# Shaping a minibinder against L-threonylcarbamoyladenylate synthase

The starting design is a 68-residue minibinder built from strands and a helix, and the model cannot place it on its target with any confidence. That target is L-threonylcarbamoyladenylate synthase, or possibly one domain of it.

Target sequence: MEKKKESHNSSASRDARQKNTNYDSDIRQACDVMRKGGVILYPTDTVWGIGCDATNEAAVKRVYEIKRRADSKSLLLLVDSEAKVSLYVKDVPDVAWDLIELSEKPLTIIYDQSRNLAPNVVAADGSVGIRVTREDFSRQLCYRFGKAIVSTSANISGEPTPQTFSEISPEILEAVDYVVGCRRKEKKGAKPSSILRLSSKGEIQIIRE

Starting binder: MLKLFLLVSGFSDGNFVFSFPAEEFEEYKALFELVKKIYEKRGYSFTAKYVKDDDGNYKAYIYISEKN

Predicted starting complex, target first:
Amino acid sequence: MEKKKESHNSSASRDARQKNTNYDSDIRQACDVMRKGGVILYPTDTVWGIGCDATNEAAVKRVYEIKRRADSKSLLLLVDSEAKVSLYVKDVPDVAWDLIELSEKPLTIIYDQSRNLAPNVVAADGSVGIRVTREDFSRQLCYRFGKAIVSTSANISGEPTPQTFSEISPEILEAVDYVVGCRRKEKKGAKPSSILRLSSKGEIQIIRE
Amino acid sequence: MLKLFLLVSGFSDGNFVFSFPAEEFEEYKALFELVKKIYEKRGYSFTAKYVKDDDGNYKAYIYISEKN
């Protein structure tokens, strides 16, 4: 060997390592913007999303205004681990942990008894949709930010959901305070998310949009 | 909306039939596959068979028994 290949990794290995390094700058900037009450555009385990601090009512209001979306429709939230679901949902049914653990596709669960969130991010009946992301960028972002992050598609309400970064309109790009730099060149469509309603008693409903 | 399971009463053996519109087949199949994993983790056998009818619906026949 050992041709000092430790310093001369194959080109495939270098690409993977450089990809991981790029996330730290974006995560720091996105967190700083959100901590100041700002709005970000960021990649997730599904489509690119418009996001903000889910506990900040003014920031949530900006997200609704950017999307021209009635706040009666509520927004979905991302967290990095199932442990954080208990911070925002009272009396999480035990089946939720199995659903989160065993789902291989992105899964949004709508829970009945939200708490510790901006009042304008939850539905009128107190319910809230939460997805635990396992995708590397959004997971690290949620972990570093420490609180639930709003996730809603990057389009004006009623318009088609952008499947890639290049499909996001300039209006959206200009309206947010920070556009994450990584993953902009991905060309494949996003994975769909399953959506379930889960009552505090463990009853499951399939939700269709 | 179809309610599939009540976890307050726990998991048990049983046979169930669910009827749903054929346009919702992929969503229901995905849910039943996820529920199957949950039951199997808890020591049950879970089998689903799907039959499409002429009325534009599917029936899912769900068979659950404890593994020996």
């Amino acid at each position: 060997m050992e041709k000092k290949k430790e310093s001369h990794n194959s080109s495939a290995s270098r690409d993977a390592r450089q990809k991981n390094t790029n996330y730290d700058s974006d995560i720091r900037q996105a967190c700083d913007v959100m901590r100041k009450g700002g709005v970000i555009l960021y990649p997730t385990d599904t489509v690119w999303g418009i996001g903000c601090d889910a506990t900040n009512e003014a920031a949530v209001k900006r997200v609704y205004e950017i999307k021209r979306r009635a706040d009666s429709k509520s927004l979905l939230l991302l967290v990095d681990s199932e442990a954080k679901v208990s911070l925002y949902v009272k009396d999480v049914p035990d089946v939720a942990w199995d659903l989160i653990e065993l789902s291989e596709k992105p899964l949004t669960i709508i829970y009945d008894q939200s708490r510790n969130l901006a009042p304008n991010v939850v539905a009128a009946d107190g319910s809230v949709g939460i997805r635990v992301t396992r995708e590397d960028f959004s997971r690290q972002l949620c972990y570093r930010f420490g609180k639930a992050i709003v996730s809603t598609s990057a389009n004006i309400s009623g318009e088609p959901t952008p499947q890639t970064f290049s499909e996001i309109s300039p209006e959206i790009l200009e309206a947010v305070d920070y556009v994450v730099g990584c993953r902009r060149k991905e060309k494949k469509g996003a994975k769909p998310s399953s959506i379930l309603r889960l009552s505090s008693k463990g009853e499951i409903q399939i939700i269709r949009e | 909306m179809l309610k599939l399971f009540l976890l307050v009463s726990g998991f048990s053996d049983g046979n169930f039939v669910f009827s749903f519109p054929a346009e919702e087949f992929e969503e229901y199949k995905a849910l039943f596959e996820l529920v199957k994993k949950i039951y199997e983790k808890r020591g049950y056998s879970f089998t689903a068979k799907y039959v499409k009818d002429d009325d534009g619906n599917y029936k899912a026949y769900i068979y659950i028994s404890e593994k020996n």

Every structure and outcome here reflects how a structure prediction model sees the interface, and none comes from a lab measurement. Each variant is made from the working design, the best so far, and compared with it.

## The first strand and the helix

The first variant changes F to M at position 5, in the binder's first strand, where the old ring has no contacts we can trust. Following this substitution, the binder is predicted to bind more weakly. Its placement stays uncertain, so there is no structural explanation to offer, and F5 stays.

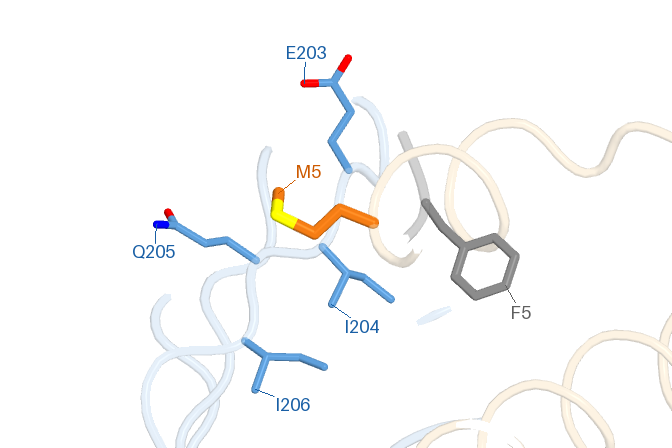
F to M at position 5 near target residues E203 to I206, with the old binder laid onto the new pose, the old side chain gray, the new one orange and the target's residues blue. Only one of the repeated predictions is pictured each time, with dashes for its possible hydrogen bonds; the text goes by what most predictions agree on, which may be fewer bonds.

Next comes K to I at position 37, a helix residue that also has no reliable partner. If the binder is given this substitution, it is predicted to bind worse. Again no dependable pose emerges to say why, and the starting design remains the working design.

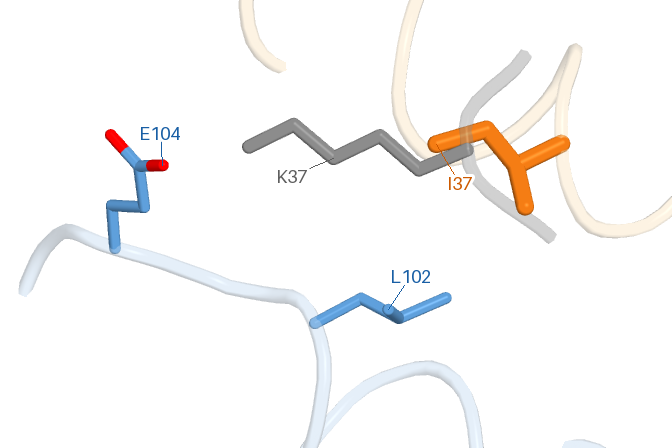
K to I at position 37, with the target's L102 and E104.

Two helix positions, neither with established contacts, now change together: Y to M at position 28 and A to D at position 30. The computed result is tighter binding, and both substitutions are kept. The binder now has a confident pose, with M28 against the target's I206 and D30 in a salt bridge with the target's K105. A flexible hydrophobic contact and a charge pair could each help settle it, though their shares cannot be separated.

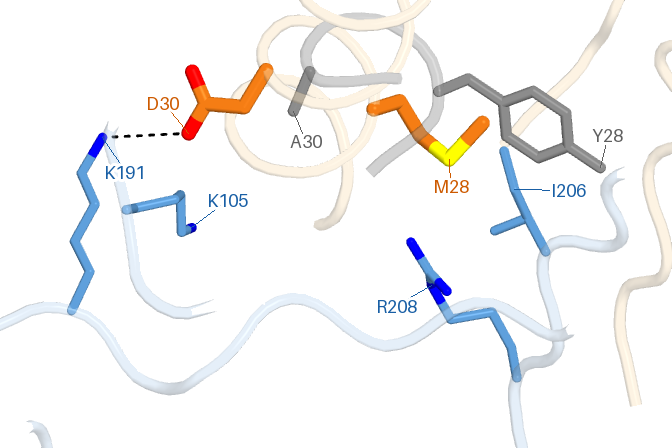
Y to M at position 28 and A to D at position 30, with target residues K105, K191, I206 and R208.

## Beside the target's charged residues

The next variant changes L to K at position 7 and R to Y at position 42. The binder's L7, in a loop, rests on the target's E203, while its R42, in the helix, forms a salt bridge with the target's D98. Following these substitutions, predicted binding is stronger, and both carry forward. K7 still lies against the target's E203, Y42 hydrogen bonds to its D98, and the binder's K41 gains contact with that aspartate too. Lysine plausibly suits an acidic neighbor better than leucine does, but either substitution could be responsible.

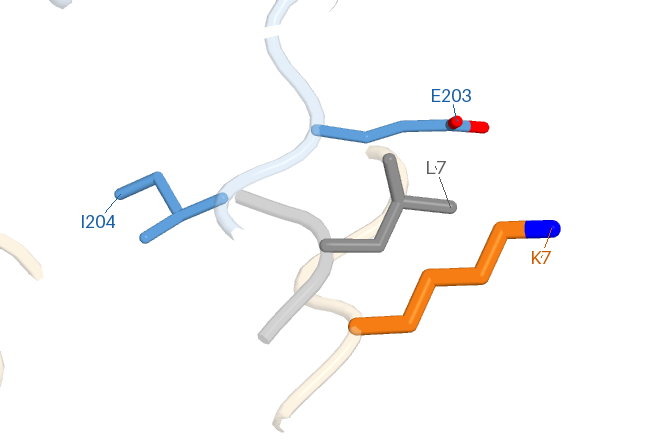
L to K at position 7 beside the target's E203 and I204, with the old binder laid onto the new pose.

Now E becomes L at position 24, in a loop, and D becomes E at position 30. Both old residues form salt bridges, the first with the target's R208 and the second with its K105. Given this pair, the binder is expected to bind far worse, so neither is kept. E30 preserves the bridge to the target's K105, whereas L24 can only lean on its R208. The lost charge pair is the natural suspect, although the longer acid at position 30 may also cost something.

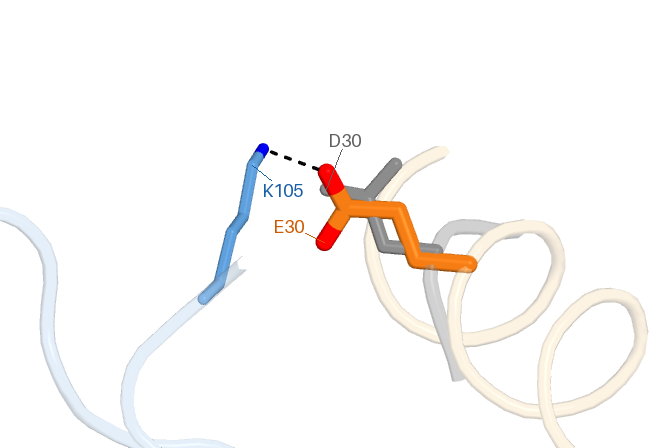
D to E at position 30, with the target's K105.

In the first strand, L changes to N at position 2 and F to V at position 5. The binder's L2 touches the target's R208 and shares a backbone hydrogen bond with it, and its F5 lies on the target's Q205. The computed outcome is tighter binding, and this becomes the working design. N2 has no consistent partner here, V5 touches the target's E203, and the binder's F18 gains contact with the target's I206 and R208. Valine favors strands and may help this one seat itself, but the two substitutions are not tested apart.

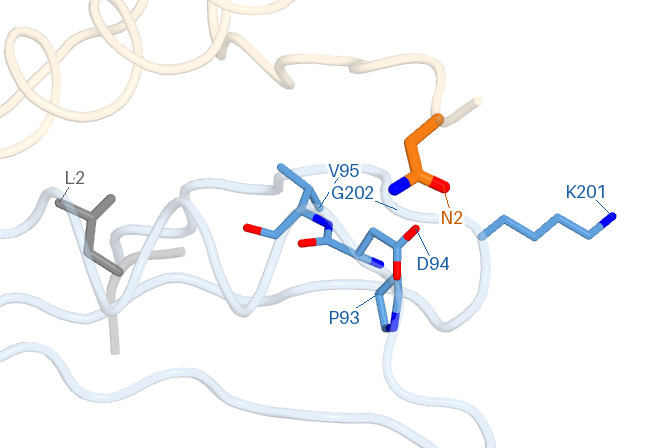
L to N at position 2, with target residues P93, D94, V95, K201 and G202 and the old binder laid onto the new pose.

## The helix face and its neighboring strands

A single substitution follows, I to L at position 38, where the binder's helix meets the target's helical D98 and L99. With this change, the binder is expected to bind more strongly, and it is kept. L38 holds both contacts and reaches the target's L102 as well. The binder's K3 also settles against the target's Q205, and its Y42 against the target's D98. Leucine is the same size as isoleucine but branches farther from the backbone, which probably fits this hydrophobic patch better and also suits a helix.

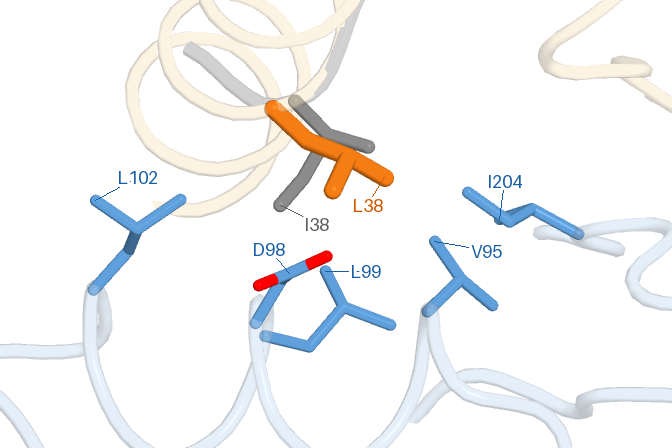
I to L at position 38, with target residues V95, D98, L99, L102 and I204.

The next variant combines L to M at position 31 with L to Y at position 38. The first leucine sits on the target's L196 and I206, the second on its D98, L99 and L102. If the binder takes both substitutions, it is predicted to bind worse, so the leucines stay. M31 keeps the same partners and Y38 adds the target's V95, but the binder's K41 stops resting on the target's D98. The larger ring may crowd its neighbors, though methionine could share the blame.

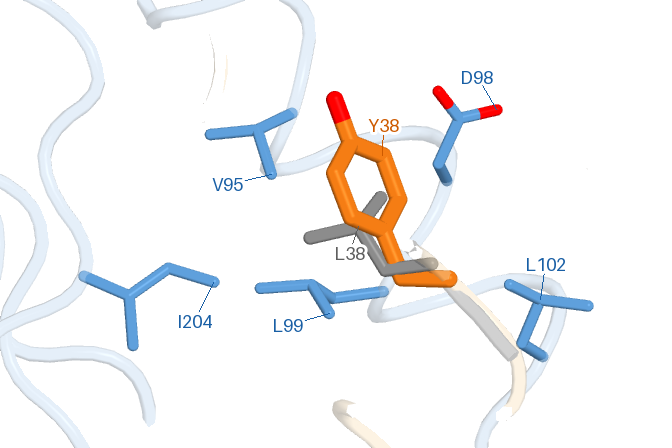
L to Y at position 38, with target residues V95, D98, L99, L102 and I204.

Next are V to T at position 5 and Y to F at position 39. In the working design, V5 now lies on the target's Q205, while Y39, in the helix, has no lasting contact with the target. Computed binding is tighter, and both substitutions are adopted. T5 spans the target's E203 and Q205, and F39 still has no partner there. Threonine keeps valine's strand-friendly branching and adds a hydroxyl suited to polar neighbors, though F39 might instead help through the binder's own fold.

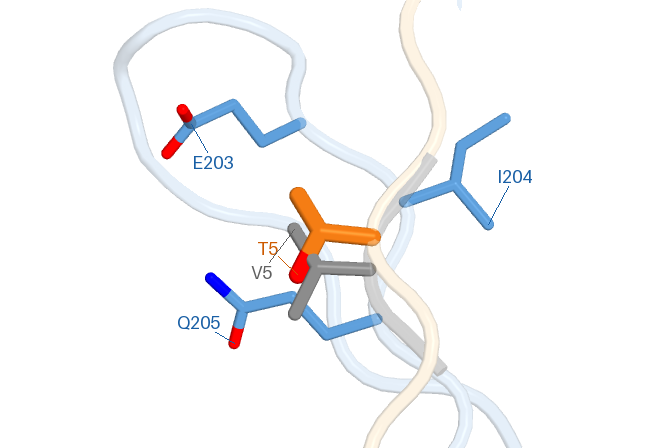
V to T at position 5, with the target's E203, I204 and Q205.

Position 31, which rests on the target's L196 and I206, then changes alone from L to I. Following this substitution, the binder is predicted to bind about as strongly as before. I31 retains only the target's I206, suggesting some tolerance for a differently shaped hydrophobic side chain. With no clear gain, L31 stays.

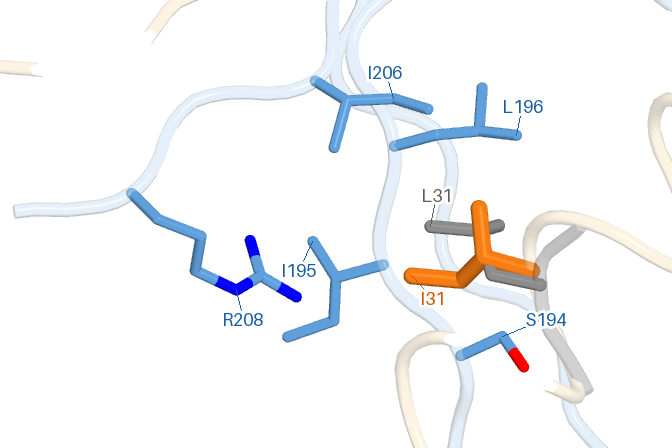
L to I at position 31, with target residues S194, I195, L196, I206 and R208.

## Aromatic positions in and around the interface

Y changes to F at position 44, a residue in the binder's third strand with no regular target contact. Given this substitution, the binder is expected to bind much the same. F44 also stays clear of the target, so the hydroxyl appears to matter little, and the working design is unchanged.

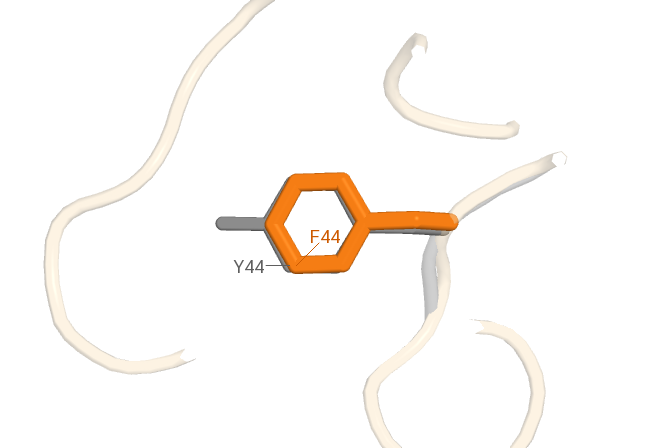
Y to F at position 44, with no target residue near enough to draw.

Two helix residues change next, F to Y at position 32 and Y to F at position 42. The binder's F32 touches the target's I206, and its Y42 both rests on and hydrogen bonds to the target's D98. The computed outcome is weaker binding, and the pair is dropped. Both rings keep their partners, and the binder's K7 picks up contact with the target's E203, but F42 cannot make the hydrogen bond. That loss may explain the result, as may a new hydroxyl at position 32 in a hydrophobic setting.

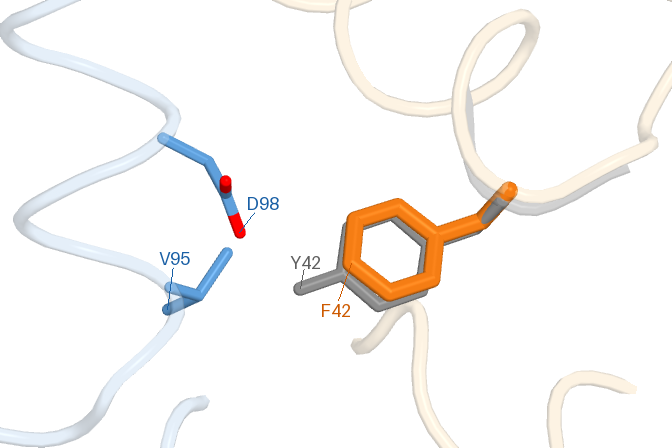
Y to F at position 42, with the target's V95 and D98.

Another variant joins F to L at position 11 with L to I at position 31. The binder's F11 is a loop residue with no stable target contact, and its L31 lies on the target's L196 and I206. Following both substitutions, predicted binding is about the same, and neither is kept. L11 finds no partner, I31 again touches only the target's I206, and the binder's M28 gains contact there too. This agrees with the result for I31 alone and suggests position 11 contributes little.

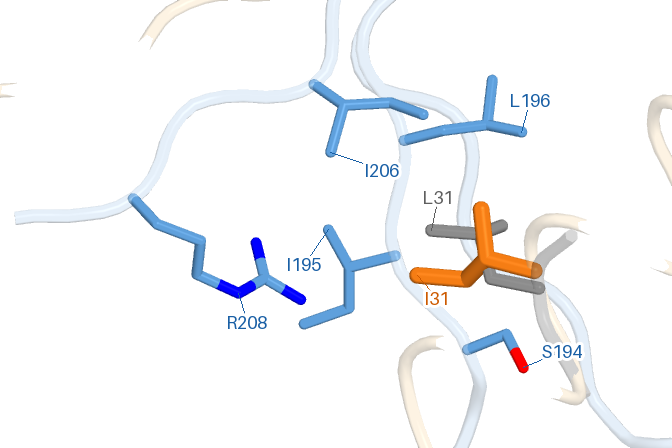
L to I at position 31, shown among the target's S194, I195, L196, I206 and R208.

## Across the target's helix and strand edge

F changes to R at position 18, in the second strand, along with K to H at position 37. The binder's F18 covers the target's I206 and R208, while its K37 lies on the target's L102 and forms a salt bridge with its E104. If the binder is given these substitutions, it is predicted to bind far worse, and they are discarded. R18 has no lasting contact, and H37 only grazes the target's L102. The binder's K7 gains the target's E203, but its N2 loses a backbone hydrogen bond the working design makes to the target's R208, and its K3 leaves the target's Q205. Arginine is probably a poor match for a hydrophobic spot beside another arginine, and histidine lacks lysine's reach and dependable charge.

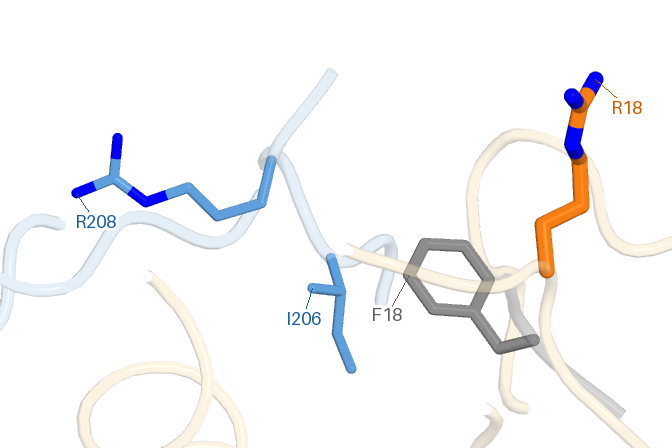
F to R at position 18, with the target's I206 and R208.

In the helix, L becomes I at position 34 and K becomes H at position 41. The leucine nestles among the target's L99, L102, S103 and L107, and the lysine forms salt bridges with its D98 and E101. The model computes weaker binding, so the working design stands. I34 touches only the target's L107, and H41 rests on its L102 with no salt bridge. The binder's M28 and K37 also lose their packing on the target's R208 and L102, respectively. Poorer hydrophobic fit and lost charge pairing are both plausible causes.

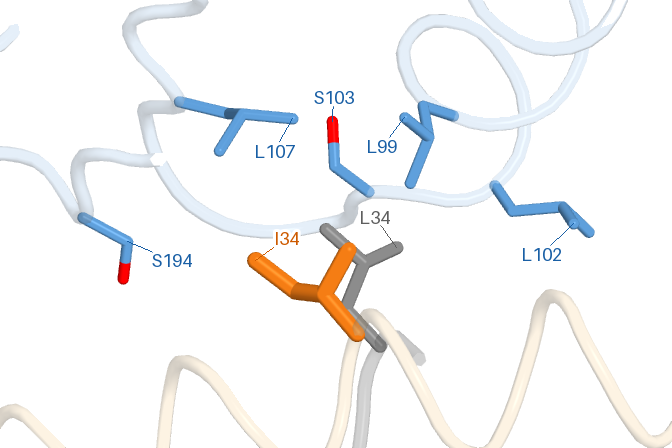
L to I at position 34, with target residues L99, L102, S103, L107 and S194.

Near the binder's N-terminus, M changes to D at position 1 and L to A at position 6. M1 touches the target's I207, and L6 shares a backbone hydrogen bond with the target's I204. Following these substitutions, binding is predicted to weaken, and neither carries forward. D1 has no settled partner, and A6 only brushes the target's I204. The binder's N2 and L4 lose their backbone bonds to the target's R208 and I206, and its K3 leaves the target's I207. The strand pairing seems to loosen, perhaps because alanine favors strands less or because aspartate cannot replace a hydrophobic contact.

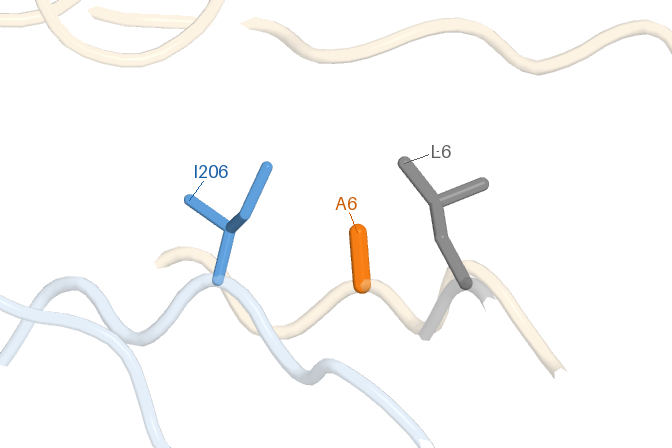
L to A at position 6, with the target's I206 and the old binder laid onto the new pose.

N then changes to F at position 2, together with L to Y at position 34. The asparagine hydrogen bonds through its backbone to the target's R208, and the leucine sits among the target's L99, L102, S103 and L107. Given this pair, the binder is expected to bind far worse, and both are rejected. F2 keeps the backbone bond and leans on the target's R208. Y34 leaves the target's L99 and L102, touching its S103, K105 and L107 and hydrogen bonding to its K105 backbone. The binder's K7 and L38 gain the target's E203 and V95, but its M1, K3 and F18 lose the target's I207, Q205 and I206, respectively. Tyrosine may be too bulky for the leucine's site, though F2 could also disturb the strand.

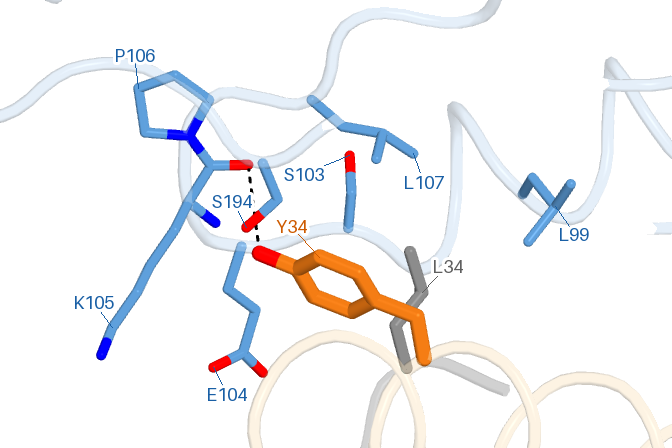
L to Y at position 34, with target residues L99, S103 to L107 and S194.

## The assembled interface

The best design overall is the variant that introduced T5 and F39. It also carries N2, K7, M28, D30, L38 and Y42, has a confident pose, and is predicted to bind far better than the start.

Final binder: MNKLTLKVSGFSDGNFVFSFPAEEFEEMKDLFELVKKLFEKYGYSFTAKYVKDDDGNYKAYIYISEKN

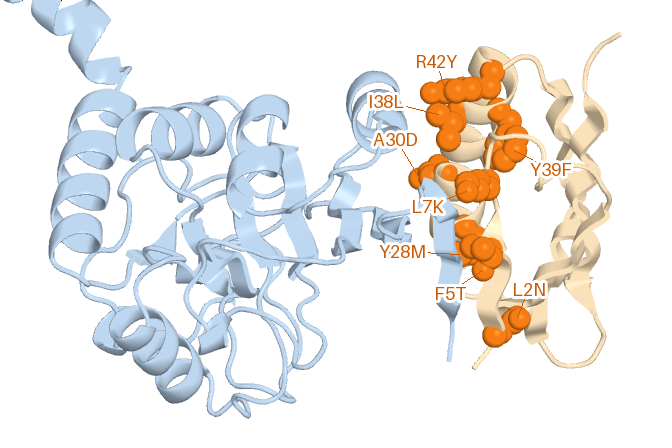
The whole final complex, with the target pale blue, the binder pale orange and the side chains that differ from the start as orange spheres.

The predictions favor a binder that pairs with the target's strand edge, with backbone hydrogen bonds from binder positions 2, 4 and 6 to the target's R208, I206 and I204. The best design supports this with M1 on the target's I207 and a small, branched, polar T5 over its E203 and Q205.

They also favor hydrophobic side chains at the center. The binder's L4, F18, L31 and F32 gather around the target's I206, with isoleucine tolerated at position 31. Leucines at binder positions 34 and 38 cover the target's L99 and L102, and leucine over isoleucine at 38 is the one predicted gain traced to a single substitution.

Around that center, the model prefers complementary polar groups: acids at binder positions 24 and 27 for the target's R208, aspartate at 30 for its K105, lysines at 37 and 41 for its E104, D98 and E101, and a tyrosine hydroxyl at 42 for its D98.

The predictions argue against removing those charges or that hydroxyl, putting arginine at binder position 18, placing tyrosine at 34 or 38, or weakening the first strand. These warnings come mostly from paired substitutions, so the blame on any one residue remains an inference.